# Tuning a minibinder against Vsr

Our target is the DNA mismatch repair protein Vsr from Actinomycetes: MRRTRRSGTAPEIALRRALHRRGLRFLVDVAAPGTNRRRRVDVLLRGARIALFIDGCFWHSCPEHGRVPKRNHDWWQVKLYGVVVRDRDTDAQLSSAGWLVVRVWEHDDPEEAADRIAALVRARRAKAPNPRTLGAGG

Our starting minibinder is: NPFAYVPGEPLTKAEKLALAAFLVNIINKPEEERKRLIREAAKDPYKGGYLRELTKEEERERFIKLLREMEISEETIEAVKKALDEFKKALSQ

This is the structural model for those sequences.
């Protein structure tokens, strides 16, 4: 019955707004490209091919705020290690499909994170291998 | 130490997942850094013992089966196998 993640958390909304203010366009909560569609990406910037995740401190073992609950410690360790393994595998699948994976912590300053992401977008667009050749005229 | 390594005992699921987390965090690192981390793990009295159990054929097979049950990609599984082979080689040195 447990709901592990909710789309549209306050940190996610703050970062999305910061990205939008910088003129970036993105999709929210979509299937990870190049995977079996069971993996999700929080924010997808298709033009720059960036897959962005906002990692919660508890579930993703944040060095500053991650804590393993004392009650049912072994059970929680299994769950938390499982997240690490799946995250690295998701990163690998996305990278193999040509996506840059960016992970930010929910505690990160959303303006600073958005600045970093905007810089990555600019860098990747300057090196874009194949701008979409639109079939509108052709 | 309730979770101290016990030689000859089968690895628990928690122990396997802890080792998997270590391995997946090093597989994408530059080769020299990965080799260093593997050598450090080999010298660690706890981690080294757990990893040594994973180099045994039966535990390795159970470990890989667990990763497949978690729907980990074959690409990642192959990289993890390579890291285990590197660790096994480090033990013989």
């Amino acid at each position: 019955m447990r709901r592990t993640r909710r789309s549209g958390t306050a940190p996610e909304i703050a970062l999305r707004r910061a990205l939008h203010r910088r003129g970036l366009r993105f999709l929210v909560d979509v299937a990870a490209p190049g995977t079996n569609r069971r993996r999700r990406v929080d924010v997808l910037l298709r033009g720059a091919r960036i897959a962005l995740f906002i990692d919660g401190c508890f579930w993703h073992s944040c060095p500053e705020h991650g804590r393993v609950p004392k009650r049912n410690h072994d059970w929680w360790q299994v769950k938390l290690y499982g997240v690490v393994v799946r995250d690295r595998d998701t990163d690998a699948q996305l990278s193999s499909a040509g996506w840059l994976v960016v992970r930010v912590w929910e505690h990160d300053d959303p303006e600073e994170a958005a600045d970093r992401i905007a810089a990555l977008v600019r860098a990747r667009r300057a090196k874009a291998p194949n701008p979409r050749t639109l079939g509108a005229g052709g | 130490n309730p979770f101290a390594y016990v030689p000859g005992e089968p690895l628990t699921k928690a122990e396997k997942l802890a080792l998997a987390a270590f391995l997946v965090n090093i597989i994408n690192k530059p080769e020299e850094e990965r080799k260093r981390l593997i050598r450090e793990a080999a010298k660690d009295p706890y981690k080294g013992g757990y990893l040594r159990e994973l180099t045994k054929e039966e535990e390795r097979e159970r470990f890989i089966k667990l990763l497949r049950e978690m729907e980990i990609s074959e690409e990642t599984i192959e990289a993890v196998k390579k890291a285990l082979d590197e660790f096994k080689k480090a033990l013989s040195q």

Every structure and outcome here is a computer prediction, and nothing has been measured in a lab.

## 1. Positions 13 and 21

If we introduce K to F at position 13 and A to L at position 21, we see far looser predicted binding. Binder K13 only grazes target V78, while A21 nestles against target Y81 and V84. The variant has no reliable placement. Leucine may crowd a site that suits alanine, but we cannot separate the mutations.

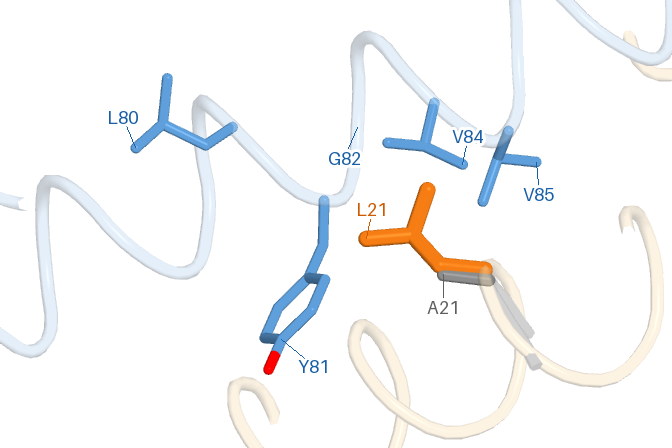
A to L at position 21, overlaid on the earlier pose, with the old side chain gray, the new one orange, and target residues including Y81 and V84 blue. The close-ups each come from a single predicted structure, whose polar contacts are dashed; only those that persist from model to model count as bonds in the text.

## 2. Position 76

Once T to S at position 76 is made, the binder is predicted to grip more loosely than the running best, still our starting design. Binder T76 hydrogen-bonds to target D89, and with serine the pose becomes uncertain. Both have a hydroxyl, so threonine's methyl group may help seat the side chain.

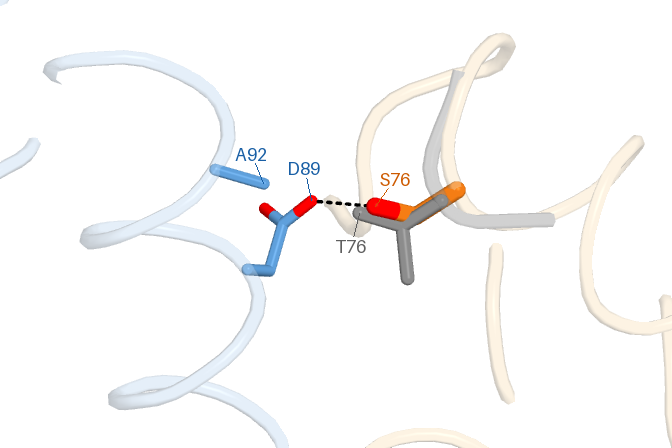
T to S at position 76, beside target D89 and A92.

## 3. Position 17

Under L to W at position 17, predicted binding is worse. Binder L17 rests against target V78, and the tryptophan variant finds no dependable pose. Its broad, rigid ring probably fits less well than leucine against the target's helix.

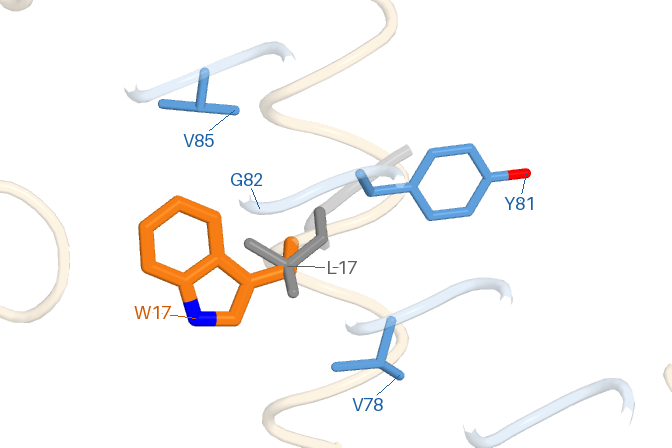
L to W at position 17, near target V78 and Y81.

## 4. Position 14

Carrying A to K at position 14, the binder forms a far stronger predicted interaction than the running best. Alanine only brushes target V78 and Y81. Lysine lies along target D74, Q77, V78 and Y81 and forms a salt bridge with D74, so it likely contributes both a nonpolar stem and a complementary charge. Target Y81 also trades contact with binder A21 for L17. We carry this mutation forward.

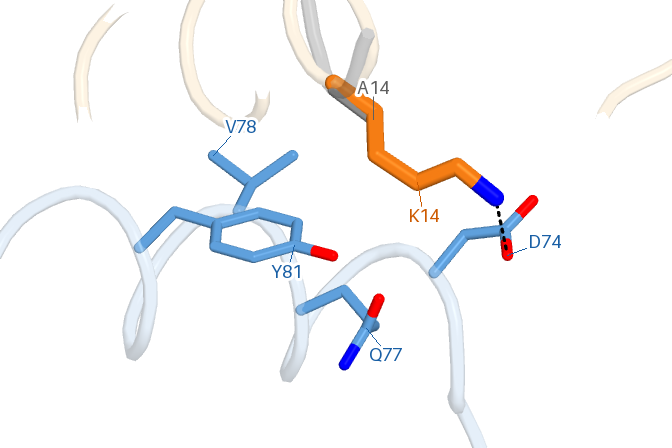
A to K at position 14, with target D74, Q77, V78 and Y81.

## 5. Positions 19 and 71

If we introduce L to S at position 19 and E to D at position 71, we see tighter predicted binding. Neither residue at 19 keeps contact with the target. In the binder's loop, D71 retains glutamate's salt bridge to target R38 and backbone hydrogen bond to R39, giving up some packing against R38 but adding a hydrogen bond to target N36. The shorter acid may suit this spot, though neither mutation is tested alone. Both join the running best.

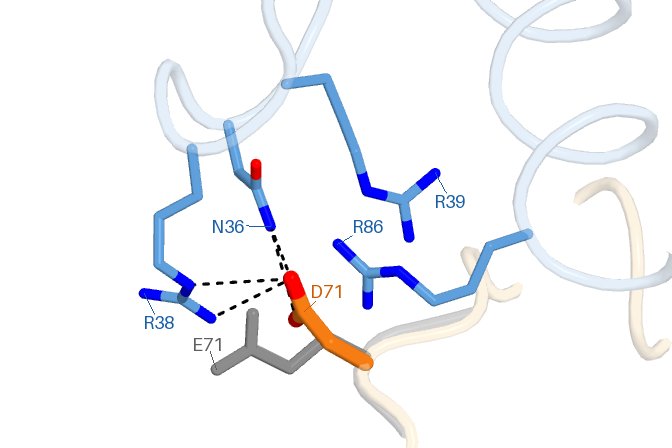
E to D at position 71, among target N36, R38 and R39.

## 6. Position 58

Once E to G at position 58 is made, we expect a looser grip than the running best's. Neither residue engages the target, and binder N25 even gains a hydrogen bond to target R88, so the contacts don't explain the loss. Perhaps flexible glycine unsettles the binder's fourth helix.

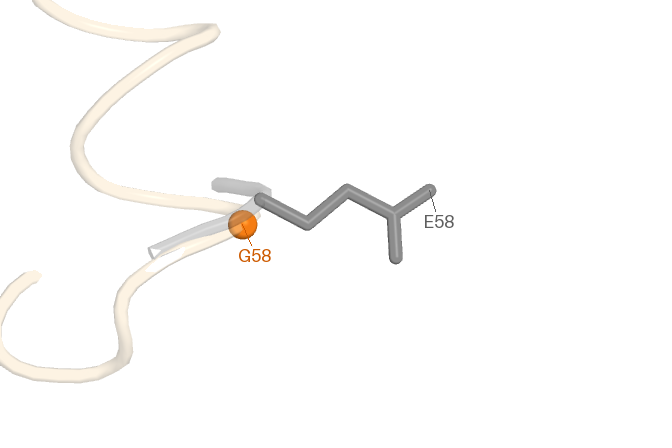
E to G at position 58, with no target residue close enough to show.

## 7. Positions 17 and 21

Under L to A at position 17 and A to L at position 21, predicted binding is far worse. In the running best, binder L17 covers target V78 and Y81, and A21 meets target V84. The variant cannot be placed with confidence. We may be opening a gap at one site and overfilling the other, and either could be responsible.

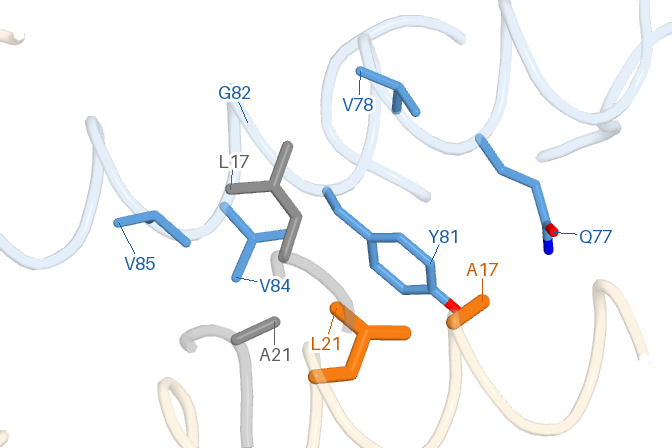
L to A at position 17 and A to L at position 21, overlaid on the earlier pose near target V78, Y81 and V84.

## 8. Position 17

Carrying L to Y at position 17, the binder forms a far weaker predicted interaction than the running best. Leucine's contacts with target V78 and Y81 vanish, the binder adopts another pose, and tyrosine finds no lasting partner. As with tryptophan, an aromatic ring seems the wrong shape here.

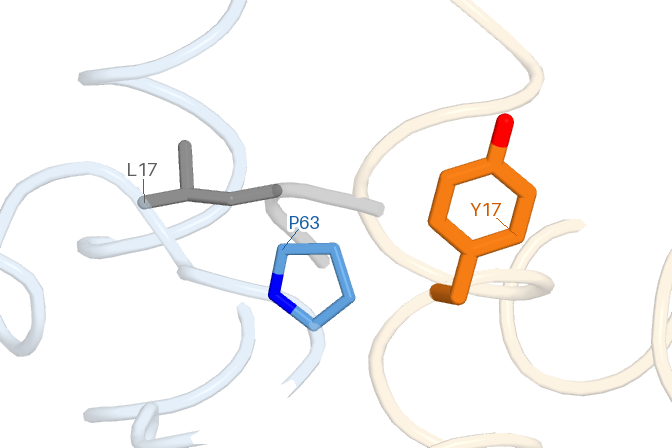
L to Y at position 17, with the old binder overlaid on the new pose, near target P63.

## 9. Positions 24 and 76

If we introduce V to D at position 24 and T to Y at position 76, we see far looser predicted binding. Binder V24 leans on target V85 and R88, while T76 touches and hydrogen-bonds to target D89. No trustworthy pose remains. Burying an acid beside valine could be costly, as could replacing a compact hydroxyl side chain with a long ring.

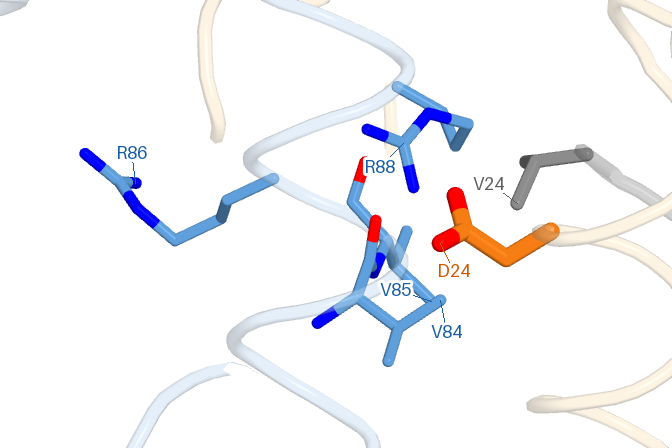
V to D at position 24, overlaid on the earlier pose near target V85 and R88.

## 10. Position 14

Once K to E at position 14 is made, the predicted grip is far looser than the running best's. Glutamate still lies against target Q77 and V78, and touches Y81, but it puts a negative charge beside target D74 where lysine made a salt bridge. Binder D71 also loses its hydrogen bond to target N36. Taken with the alanine comparison, this suggests that positive charge matters at 14.

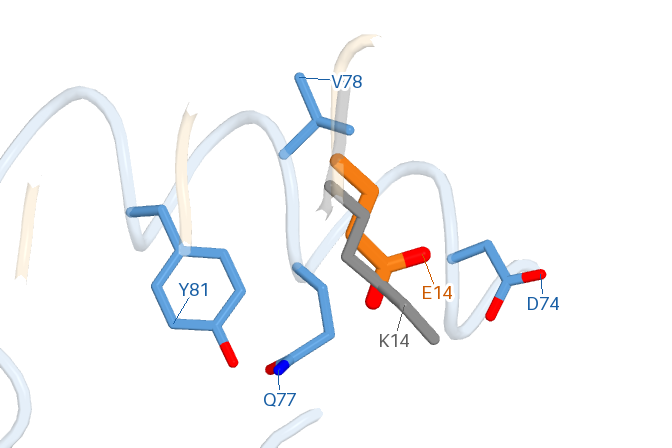
K to E at position 14, facing target D74, Q77, V78 and Y81.

## 11. Position 75

Under E to K at position 75, predicted binding is essentially unaffected. This is another charge reversal, but both side chains hydrogen-bond to target S96, whose neutral hydroxyl can donate or accept. That probably explains the tolerance. We keep E75.

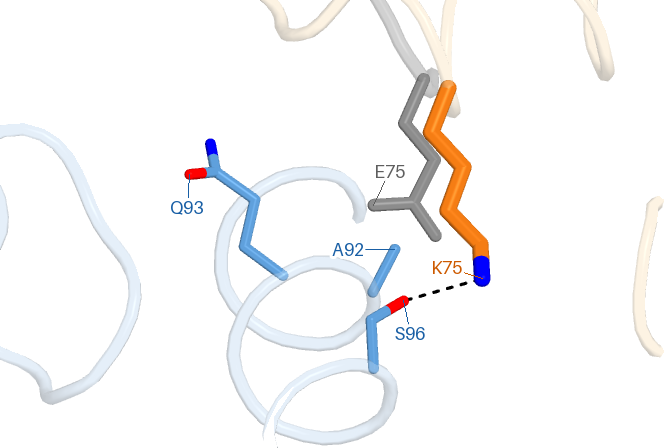
E to K at position 75, near target A92, Q93 and S96.

## 12. Position 17

Carrying L to R at position 17, the binder forms a far weaker predicted interaction than the running best. The pose changes, and arginine makes no sustained contact in place of leucine's with target V78 and Y81. Together with the aromatic variants, this suggests that the patch needs a nonpolar side chain of about leucine's size.

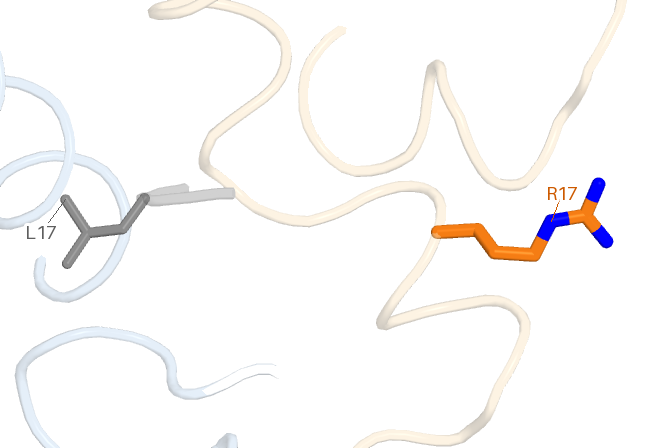
L to R at position 17, with the old binder overlaid on the new pose and no target residue close enough to show.

## 13. Positions 18 and 76

If we introduce A to D at position 18 and T to S at position 76, we see far looser predicted binding. Binder D18 keeps alanine's contact with target Y81 and adds a hydrogen bond to it, while binder N25 gains one to target R88. S76 still hydrogen-bonds to target D89 but loses threonine's packing, and binder K14 slips off target V78.

So extra hydrogen bonds need not pay for lost packing. Serine alone was unfavorable on the starting design, which leaves the aspartate's share unclear.

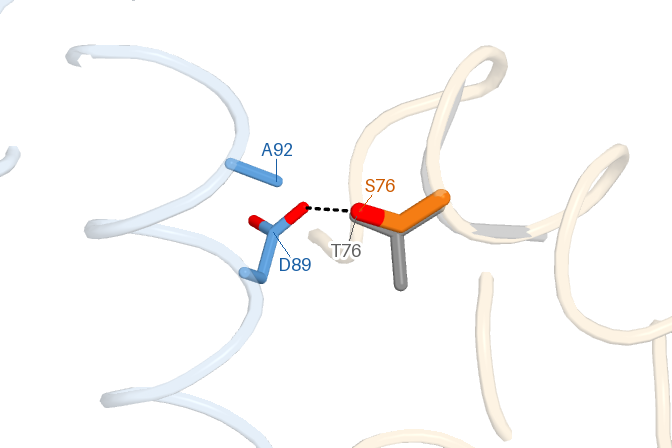
T to S at position 76, with target D89 and A92.

## 14. Position 46

Once Y to E at position 46 is made, the binder is predicted to grip more tightly than the running best. This position, in the binder's third helix, holds no persistent contact with the target before or after, so the contacts offer no explanation. We carry E46 forward.

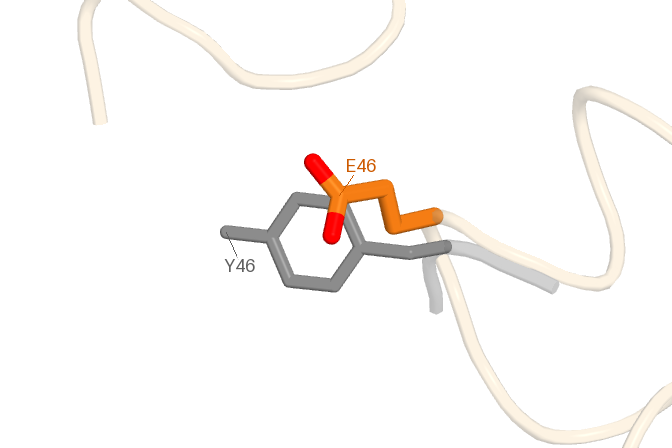
Y to E at position 46, with no target residue close enough to show.

## 15. Positions 67 and 73

Under L to K at position 67 and S to N at position 73, predicted binding is far worse. Binder L67 only skims target V85, but S73 hydrogen-bonds to target D89 through both backbone and side chain, and touches target Q93. The variant's placement is unreliable. Asparagine may disturb that close geometry, though the new lysine could also be responsible.

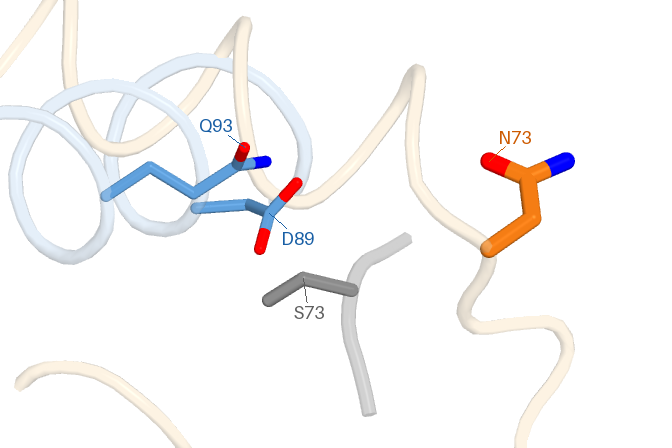
S to N at position 73, overlaid on the earlier pose beside target D89 and Q93.

## 16. Positions 67 and 72

Carrying L to Y at position 67 and I to A at position 72, the binder forms a far weaker predicted interaction than the running best. Y67 makes fuller contact with target V85. However, binder I72 spans target V85, R86 and D89, whereas alanine scarcely reaches D89. That lost packing is a plausible cause, although we cannot clear the tyrosine.

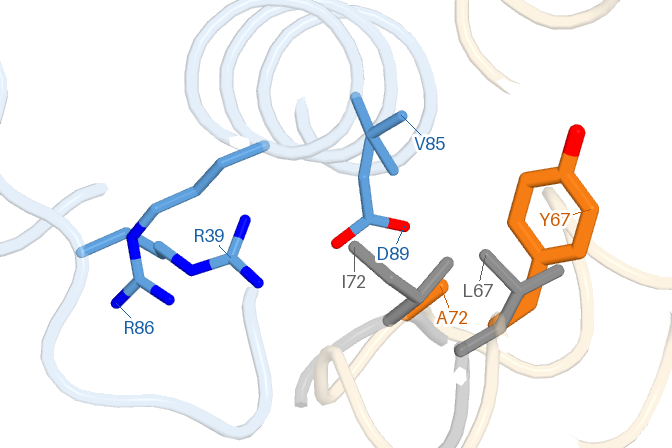
I to A at position 72 and L to Y at position 67, around target V85, R86 and D89.

## What this target wants

Our best design is variant 14, with a confidently modelled interface and far better predicted binding than the start. It carries A to K at position 14, L to S at position 19, Y to E at position 46 and E to D at position 71.

Its sequence is: NPFAYVPGEPLTKKEKLASAAFLVNIINKPEEERKRLIREAAKDPEKGGYLRELTKEEERERFIKLLREMDISEETIEAVKKALDEFKKALSQ

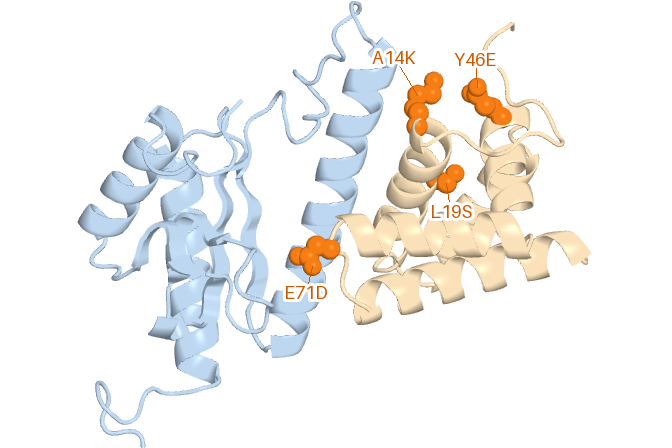
The final complex, with the target pale blue, the binder pale orange and the mutated side chains as orange spheres.

Along the binder's first helix, the predictions favor a positive side chain at 14, facing target D74, and leucine at 17, against target V78 and Y81. Small nonpolar A18, A21 and V24 continue that surface toward target V85 and R88, although our evidence for them comes from paired mutations.

In the binder's loop, the favored design has an acid at 71 beside target N36 and R39, and a branched hydrophobe at 72 that joins binder M70 against target V85. The hydroxyls of binder S73 and T76 hold target D89, with threonine preferred over serine at 76. Position 75 accepts either charge tried.

The predictions argue against an acid at 14, aromatics or arginine at 17, and glycine at 58. More tentatively, they discourage enlarging 21, 73 or 76, shrinking 72, and putting acids at 18 or 24.